The starting design was a minibinder of 63 residues whose three helices lay against 5-formyltetrahydrofolate cyclo-ligase from an Oceanospirillaceae bacterium. All structures and changes in binding described here were predicted by computation, and none was measured.

Target sequence: MNTPLDTEKQAFRIAAKKVRIEANKQTPNAGNIIAEKIIRLTDIPAKSIISGFWPLANEIDTRPLLEALHKAGHQVLLPVMQGANQPLVFACWAPGDKLVTGNFKTQEPAPEKIKMLPQIMICPLLAFDRQGFRMGYGGGFYDRSIAQIQAIQPLTTIGIAFAAQEVESVITGPYDQPLDKIITEKEIIAIT

Starting binder: SMTEAERRRIEELKEELFRLLAEFWGDEEEAKEFMEDLEFFFGEPTEEELEKLIRMLEKMIRQ

A model of the two together, with the target as the first chain:
Amino acid sequence: MNTPLDTEKQAFRIAAKKVRIEANKQTPNAGNIIAEKIIRLTDIPAKSIISGFWPLANEIDTRPLLEALHKAGHQVLLPVMQGANQPLVFACWAPGDKLVTGNFKTQEPAPEKIKMLPQIMICPLLAFDRQGFRMGYGGGFYDRSIAQIQAIQPLTTIGIAFAAQEVESVITGPYDQPLDKIITEKEIIAIT
Amino acid sequence: SMTEAERRRIEELKEELFRLLAEFWGDEEEAKEFMEDLEFFFGEPTEEELEKLIRMLEKMIRQ
């Protein structure tokens, strides 16, 4: 017996994806702008271990950010999907590394790359609110990963998004964690 | 277990949902990925679930 589909949540995701598609067309330089904002943050320690993500179609292009973090001396990680309902594992990445296609059609570091826990996690999202809650893609990967890592060590979470992805309120569940910051091409939102 | 007629109806609704998503987003690859993710994370949707989602999407398109 299959778990019932939450059609209202899916309709919300469909609408949020429309907004993101349009924002991506209107703000093609958002990735560079967000990279500059993150690099200028004064509360990121030198030589931190920072996870990013490789951009999917219509997501903000994070590649300038990944390169800039590496050039600044940070150890950059990218997510590796273990399976549905599993937390992410994070593997080392550096500019020039070849990526492989993972089981879920994502670009991932090669299996032999060293795995580490991030101190700072940069998270993708479909929508966010000013309370720091985000709507993800429906798999719960980031919520599980944040919870797993926070049980072991401190973790700073930073969402990146187009400004247009802000909504009045994101529906929260028991696994949802508010982010510490959300950074758009227009502003840095510190969550208190 | 599902009959062949029920299975055929579900496939027709999936094709309709795909078409509406591709139209709404102007992006056929985004629609394909959405359909794959839907089944992967939530399993085979029921006829009722698909019909409801299609109706909600049709309303979004007409706005």
């Amino acid at each position: 017996m299959n778990t019932p589909l939450d059609t209202e949540k899916q309709a919300f995701r469909i609408a949020a994806k429309k907004v993101r598609i349009e924002a991506n067309k209107q703000t093609p330089n958002a990735g560079n702008i967000i990279a500059e904002k993150i690099i200028r943050l004064t509360d990121i320690p030198a030589k931190s271990i920072i996870s990013g993500f490789w951009p999917l179609a219509n997501e903000i292009d994070t590649r300038p950010l990944l390169e800039a973090l590496h050039k600044a001396g940070h150890q950059v990680l990218l997510p590796v999907m273990q399976g549905a309902n599993q937390p992410l594992v994070f593997a080392c990445w550096a500019p020039g590394d070849k990526l492989v296609t993972g089981n879920f059609k994502t670009q991932e570091p090669a299996p032999e790359k060293i795995k580490m826990l991030p101190q700072i996690m940069i998270c993708p999202l479909l929508a966010f609110d000013r309370q720091g809650f985000r709507m993800g893609y429906g798999g719960g990967f980031y919520d599980r990963s944040i919870a797993q890592i926070q049980a072991i060590q401190p973790l700073t979470t930073i969402g990146i998004a187009f400004a247009a992805q802000e909504v009045e309120s994101v529906i929260t569940g028991p696994y949802d964690q508010p982010l510490d910051k959300i950074i758009t091409e227009k502003e840095i939102i510190a969550i208190t | 277990s599902m009959t062949e007629a029920e299975r055929r109806r579900i496939e027709e609704l999936k094709e309709e949902l795909f078409r509406l998503l591709a139209e709404f987003w102007g992006d056929e690859e985004e629609a394909k990925e959405f359909m794959e993710d839907l089944e992967f994370f939530f399993g085979e949707p029921t006829e009722e679930e698909l019909e409801k989602l299609i109706r909600m999407l049709e309303k979004m398109i007409r706005q």

Binder helices 1 and 3 followed the target helix running from T7 to I21, and the binder's L21, F24, W25 and L53, joined by F34 from helix 2, gathered around target I14. Binder D27 and E30 met a polar patch formed by target K17, R20 and N58. The rest of helix 2 reached target F104, K105 and F141 and the loop residue L5.

The first mutant carried L38Y, at a helix 2 leucine that rested against target L5 and Q10. Predicted affinity was lower, and the starting design remained the parent. The tyrosine found no stable partner, the binder shifted, and contacts from binder F42 to target L5 and from binder M56 to target E8 disappeared. The ring was probably too large for the leucine's place.

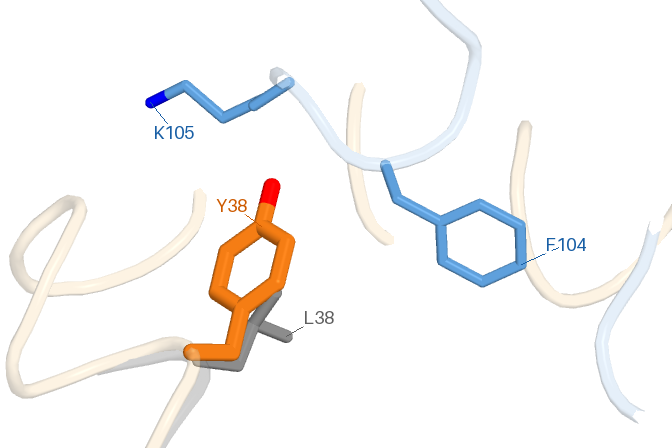
L38Y with target F104 and K105, the old binder laid onto the new pose; the old side chain is gray, the new one orange and target residues blue. These views use one predicted model apiece and draw its polar contacts as dashes; the text goes by what most predictions agree on, which may be fewer bonds.

In L21F/E36V/E44R, the leucine had touched target I14, E36 had formed a salt bridge with target K105, and loop residue E44 had no regular partner. Predicted affinity was about the same, so the parent stayed. F21 still met target I14, while V36 and R44 made no lasting contact. The lost salt bridge may have mattered little, unless another substitution offset it.

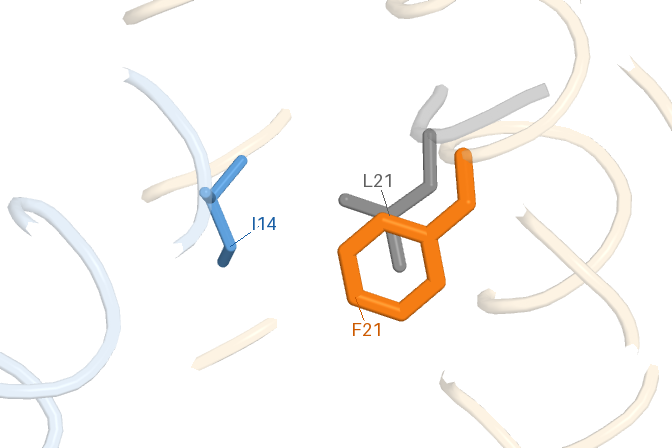
L21F beside target I14.

L57F enlarged a helix 3 residue that only grazed target I14. The mutant had far lower predicted affinity and was dropped. It could not be placed on the target with confidence, so no contacts explain the loss, though the ring may have crowded the interface or the binder's own core.

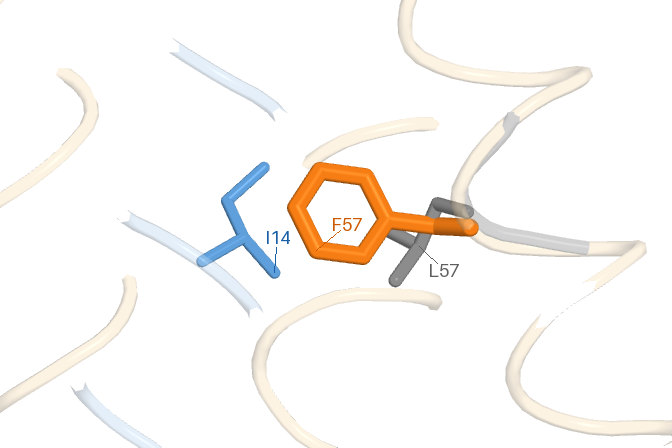
L57F near target I14, with the mutant laid onto the parent's pose.

L21A/K52I/M56Q changed three contacts along the target helix: L21 with target I14, K52 with target T7, and M56 with target E8 and A11. Predicted affinity was far lower, and the parent was kept. Again no reliable pose emerged. A smaller residue at 21 and a more polar one at 56 could have thinned the hydrophobic face, but no substitution was tested alone.

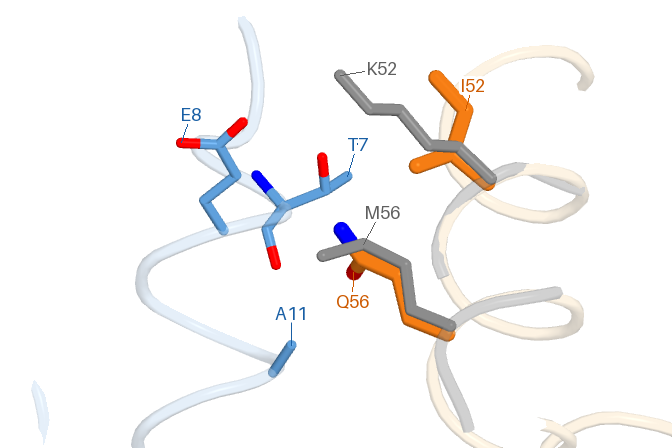
M56Q and K52I with target T7, E8 and A11, the mutant laid onto the parent's pose.

Next came W25F/K32E/E49D. W25 lay against target I14, K17, K18 and I21 and hydrogen-bonded to the I14 backbone; E49 bonded to the target L5 backbone, and K32 had no steady partner. Predicted affinity was essentially unchanged, and the substitutions were not adopted. Both hydrogen bonds were gone, yet F25 kept the same neighbors, suggesting that aromatic packing mattered more here than the indole's bond.

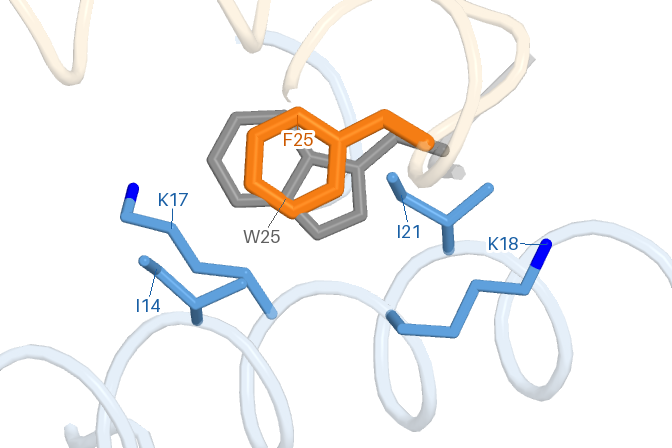
W25F among target I14, K17, K18 and I21.

F24A/E33R/F42L replaced two rings, F24 on target I14 and K18 and F42 on target L5, along with a glutamate that had no stable contact. Predicted affinity was higher, and this mutant became the parent. A24 and L42 only brushed the target, but R33 lay against target K105 and hydrogen-bonded to the backbone of target F104 and K105. Arginine can donate to backbone carbonyls where glutamate cannot, a plausible source of the gain, although it was not isolated.

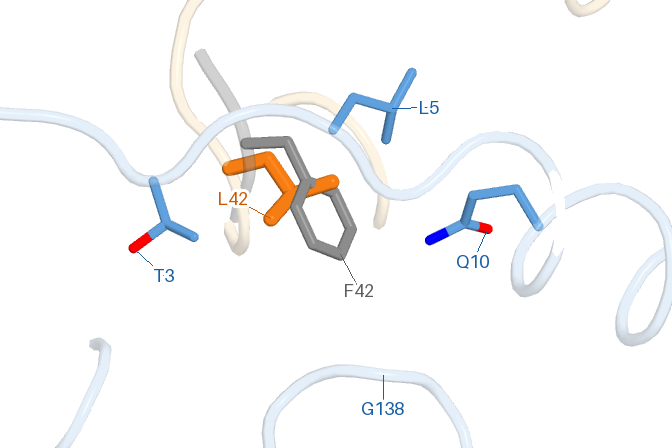
F42L with target T3, L5, Q10 and G138.

R33K/F34E altered that backbone-binding arginine and a phenylalanine resting on target Q10 and I14. The pair gave far lower predicted affinity and was discarded. K33 scarcely reached target A57, and the backbone bonds were lost. E34 kept contact with target I14 and formed a salt bridge with target K17, but binder L21 and D27 lost their partners. The new charge pairing apparently could not make up for the missing ring and hydrogen bonds.

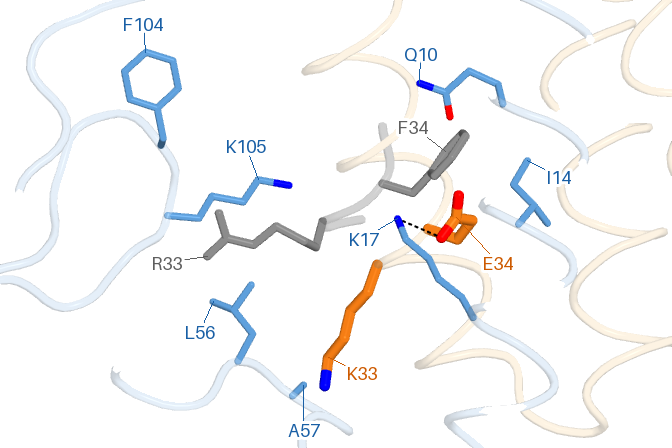
F34E and R33K with target Q10, I14, K17, L56, A57, F104 and K105.

Before E30G/F40T, E30 formed salt bridges with target K17 and R20 and a hydrogen bond with target N58, while F40 covered target A84 and F104. Predicted affinity came out lower, leaving the parent in place. G30 held none of those contacts, and T40 kept only target F104. Removing a carboxylate from a basic patch probably contributed, as may glycine's low helix propensity.

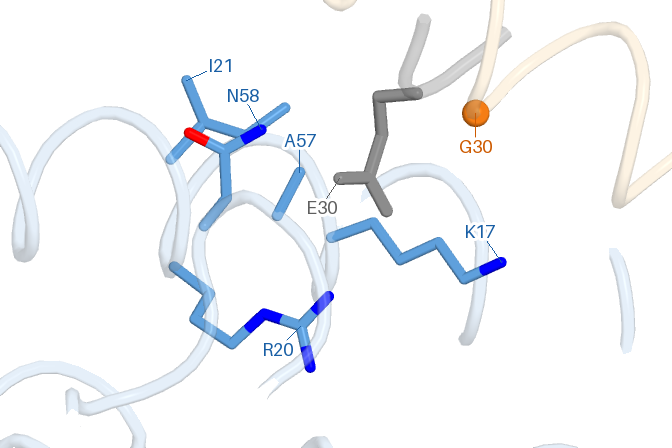
E30G with target K17, R20, I21, A57 and N58.

F40R/M56S exchanged the same ring on target A84 and F104, plus a methionine lying across target T7, E8 and A11. Far lower predicted affinity ruled it out. R40 retained target F104 alone, and S56 hardly touched target A11. Both sites lost nonpolar contact, which likely accounts for the decline.

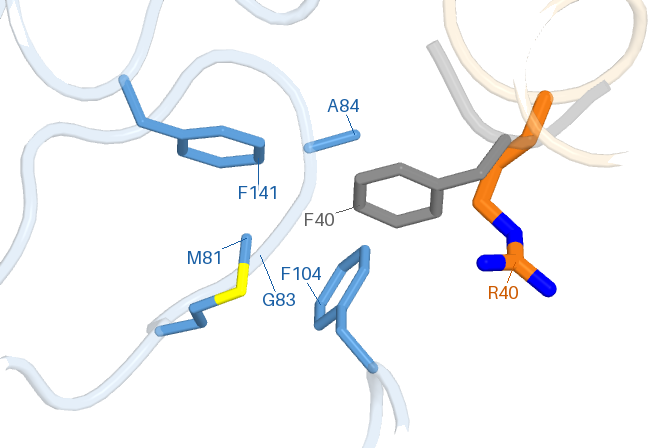
F40R with target M81, G83, A84, F104 and F141.

A24F returned the original residue to a helix 1 position where alanine only skimmed target K18. Predicted affinity was higher, and the substitution was carried forward. The ring again packed against target I14 and K18, and the backbone hydrogen bond to K18 returned. This single change implied that the earlier triple mutant had gained through E33R, F42L or both, in spite of F24A.

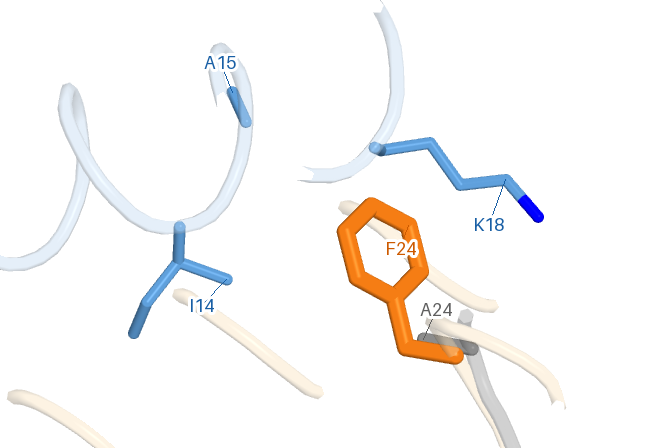
A24F with target I14, A15 and K18.

W25F/E36F changed the tryptophan on the target helix and the glutamate paired with target K105. With higher predicted affinity, it became the parent. F25 preserved the packing without the hydrogen bond, and F36 lay against target F104 and K105. Because W25F had appeared in a neutral mutant, F36 seems the likelier contributor, perhaps by covering the target's ring and the lysine's hydrocarbon stem, but neither was tested alone.

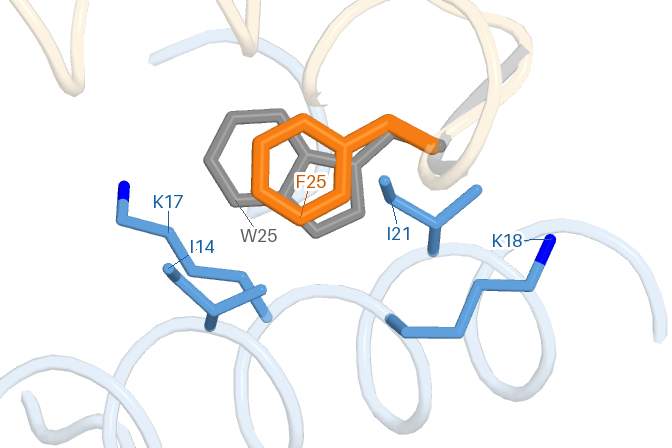
W25F against target I14, K17, K18 and I21.

R33Y replaced the arginine bonded to the backbone of target F104 and K105. Predicted affinity hardly moved, and arginine was retained. The tyrosine settled on target L56 and A57 instead, so new packing may have roughly balanced the lost bonds.

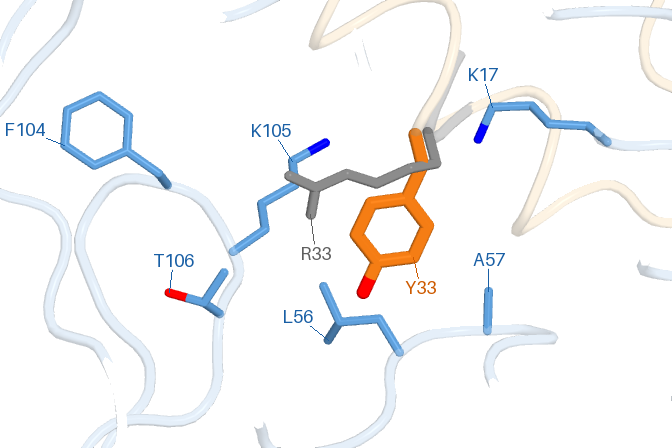
R33Y with target K17, L56, A57, F104, K105 and T106.

D27Y/E30H changed two acids that hydrogen-bonded to target N58, of which E30 also paired with target K17 and R20. Predicted affinity was far lower, and neither was kept. Y27 had no consistent contact, and H30 touched target I21, A57 and N58 without forming salt bridges. Packing alone seemed a poor replacement for charge at this patch.

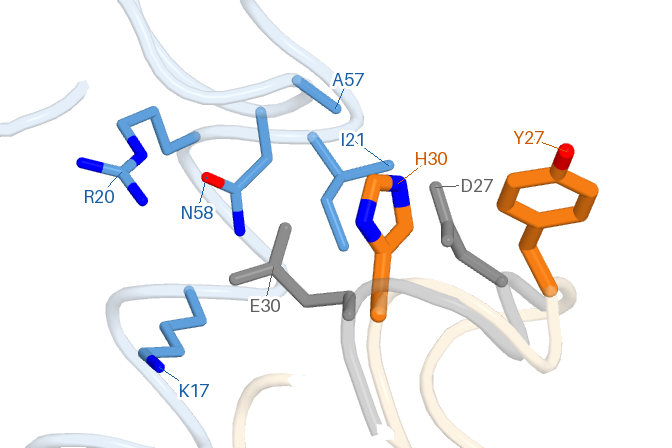
E30H and D27Y with target K17, R20, I21, A57 and N58.

D27K/E30D acted on the same two residues at the target's polar patch. It too was set aside, with far lower predicted affinity. D30 still bonded to target N58 but lost both salt bridges, probably because aspartate is too short. K27 found no partner and placed a positive charge near a basic surface, which may have added to the cost.

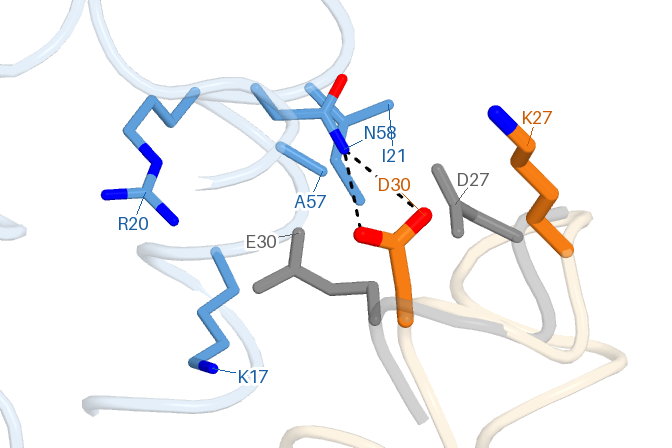
E30D and D27K with target K17, R20, I21, A57 and N58.

E39V/F40M/L42N fell late in helix 2, where E39 had no steady contact, F40 touched target F104 and L42 touched target L5. Predicted affinity was higher, and all three substitutions entered the parent. M40 and N42 kept the same partners, and V39 gained none. Elsewhere, binder R33 reached target L56 and binder F41 reached target Y137, while binder L53 traded target Q10, A11 and I14 for T7. A small resettling may have helped, but the contacts offer no clear cause.

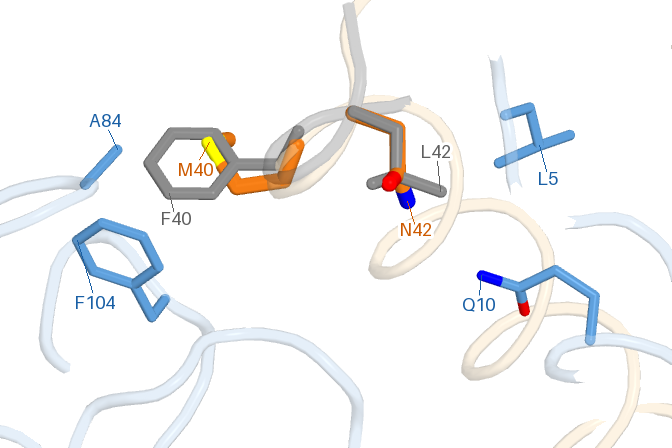
L42N and F40M with target L5, Q10, A84 and F104.

F34Q/N42Q replaced a ring lying on target Q10, I14 and K17 and the asparagine beside target L5. The result was far lower predicted affinity, so the parent stood. Q42 added a hydrogen bond to the target G138 backbone, but Q34 kept only target K17, and binder E30 lost its salt bridge to that lysine. As with F34E, a polar residue at 34 accompanied a large loss, suggesting that the site favors a hydrophobic ring.

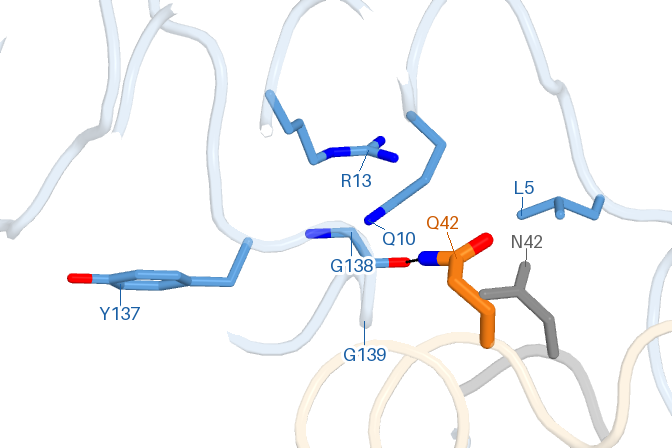
N42Q with target L5, Q10, R13, Y137, G138 and G139.

F25W/E30Q changed the phenylalanine on the target helix and the glutamate held by target K17, R20 and N58. Predicted affinity was lower, and the mutant was not taken further. W25 regained its bond to the target I14 backbone, whereas Q30 touched only target I21. Since glutamine has about the reach of glutamate, the missing charge is the likelier explanation.

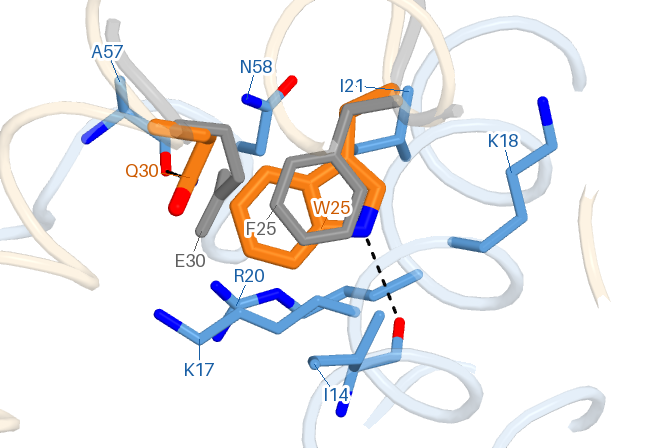
E30Q and F25W with target I14, K17, K18, R20, I21, A57 and N58.

F25Y/E30R/R33I altered those two positions along with the arginine that touched target L56 and bonded to target F104 and K105. Predicted affinity was far lower than that of the parent, which was kept. Y25 bonded to the target I14 backbone and R30 to target N58, but the salt bridges from position 30 vanished and I33 made no stable contact. Charge repulsion and the lost bonds at 33 probably both contributed.

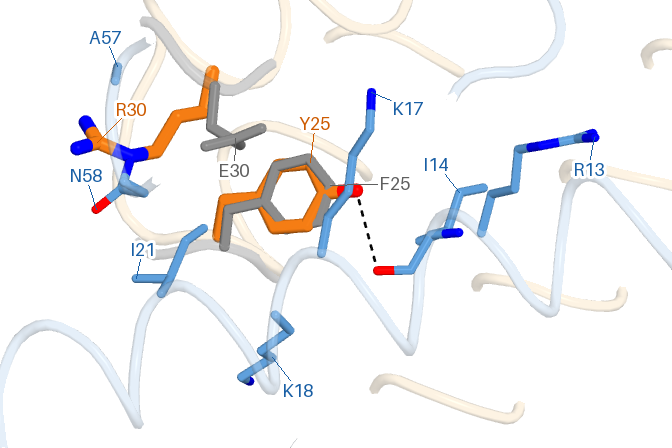
F25Y and E30R with target R13, I14, K17, K18, I21, A57 and N58.

The best design overall was the parent produced by E39V/F40M/L42N. It differed from the start by W25F/E33R/E36F/E39V/F40M/F42N, with far higher predicted affinity and a confidently modelled interface.

Final binder: SMTEAERRRIEELKEELFRLLAEFFGDEEEAKRFMFDLVMFNGEPTEEELEKLIRMLEKMIRQ

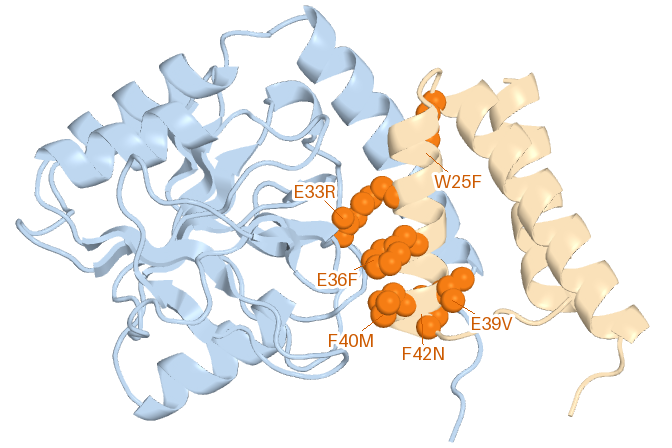
The final complex, with the target pale blue, the binder pale orange and side chains that differ from the start as orange spheres.

The predictions favored a binder that surrounded target I14 with hydrophobic side chains: phenylalanine at binder positions 24 and 34, an aromatic ring at 25, and leucine or phenylalanine at 21. At target K17, R20 and N58 they favored glutamate at binder 30, apparently for both charge and length, with aspartate at 27. Near target F104 and K105, the preferred combination was arginine at binder 33, with tyrosine about as good, phenylalanine at 36 and methionine at 40. Binder F41, never varied, covered target F104 and the surface around Y137 and F141, while binder position 42 accepted asparagine.

The predictions disfavored the larger rings tried at binder 38 and 57. On the less direct evidence of combined substitutions, they also argued against polar residues at 34 and 56, threonine or arginine at 40, and shortening, neutralizing or reversing the charge of E30.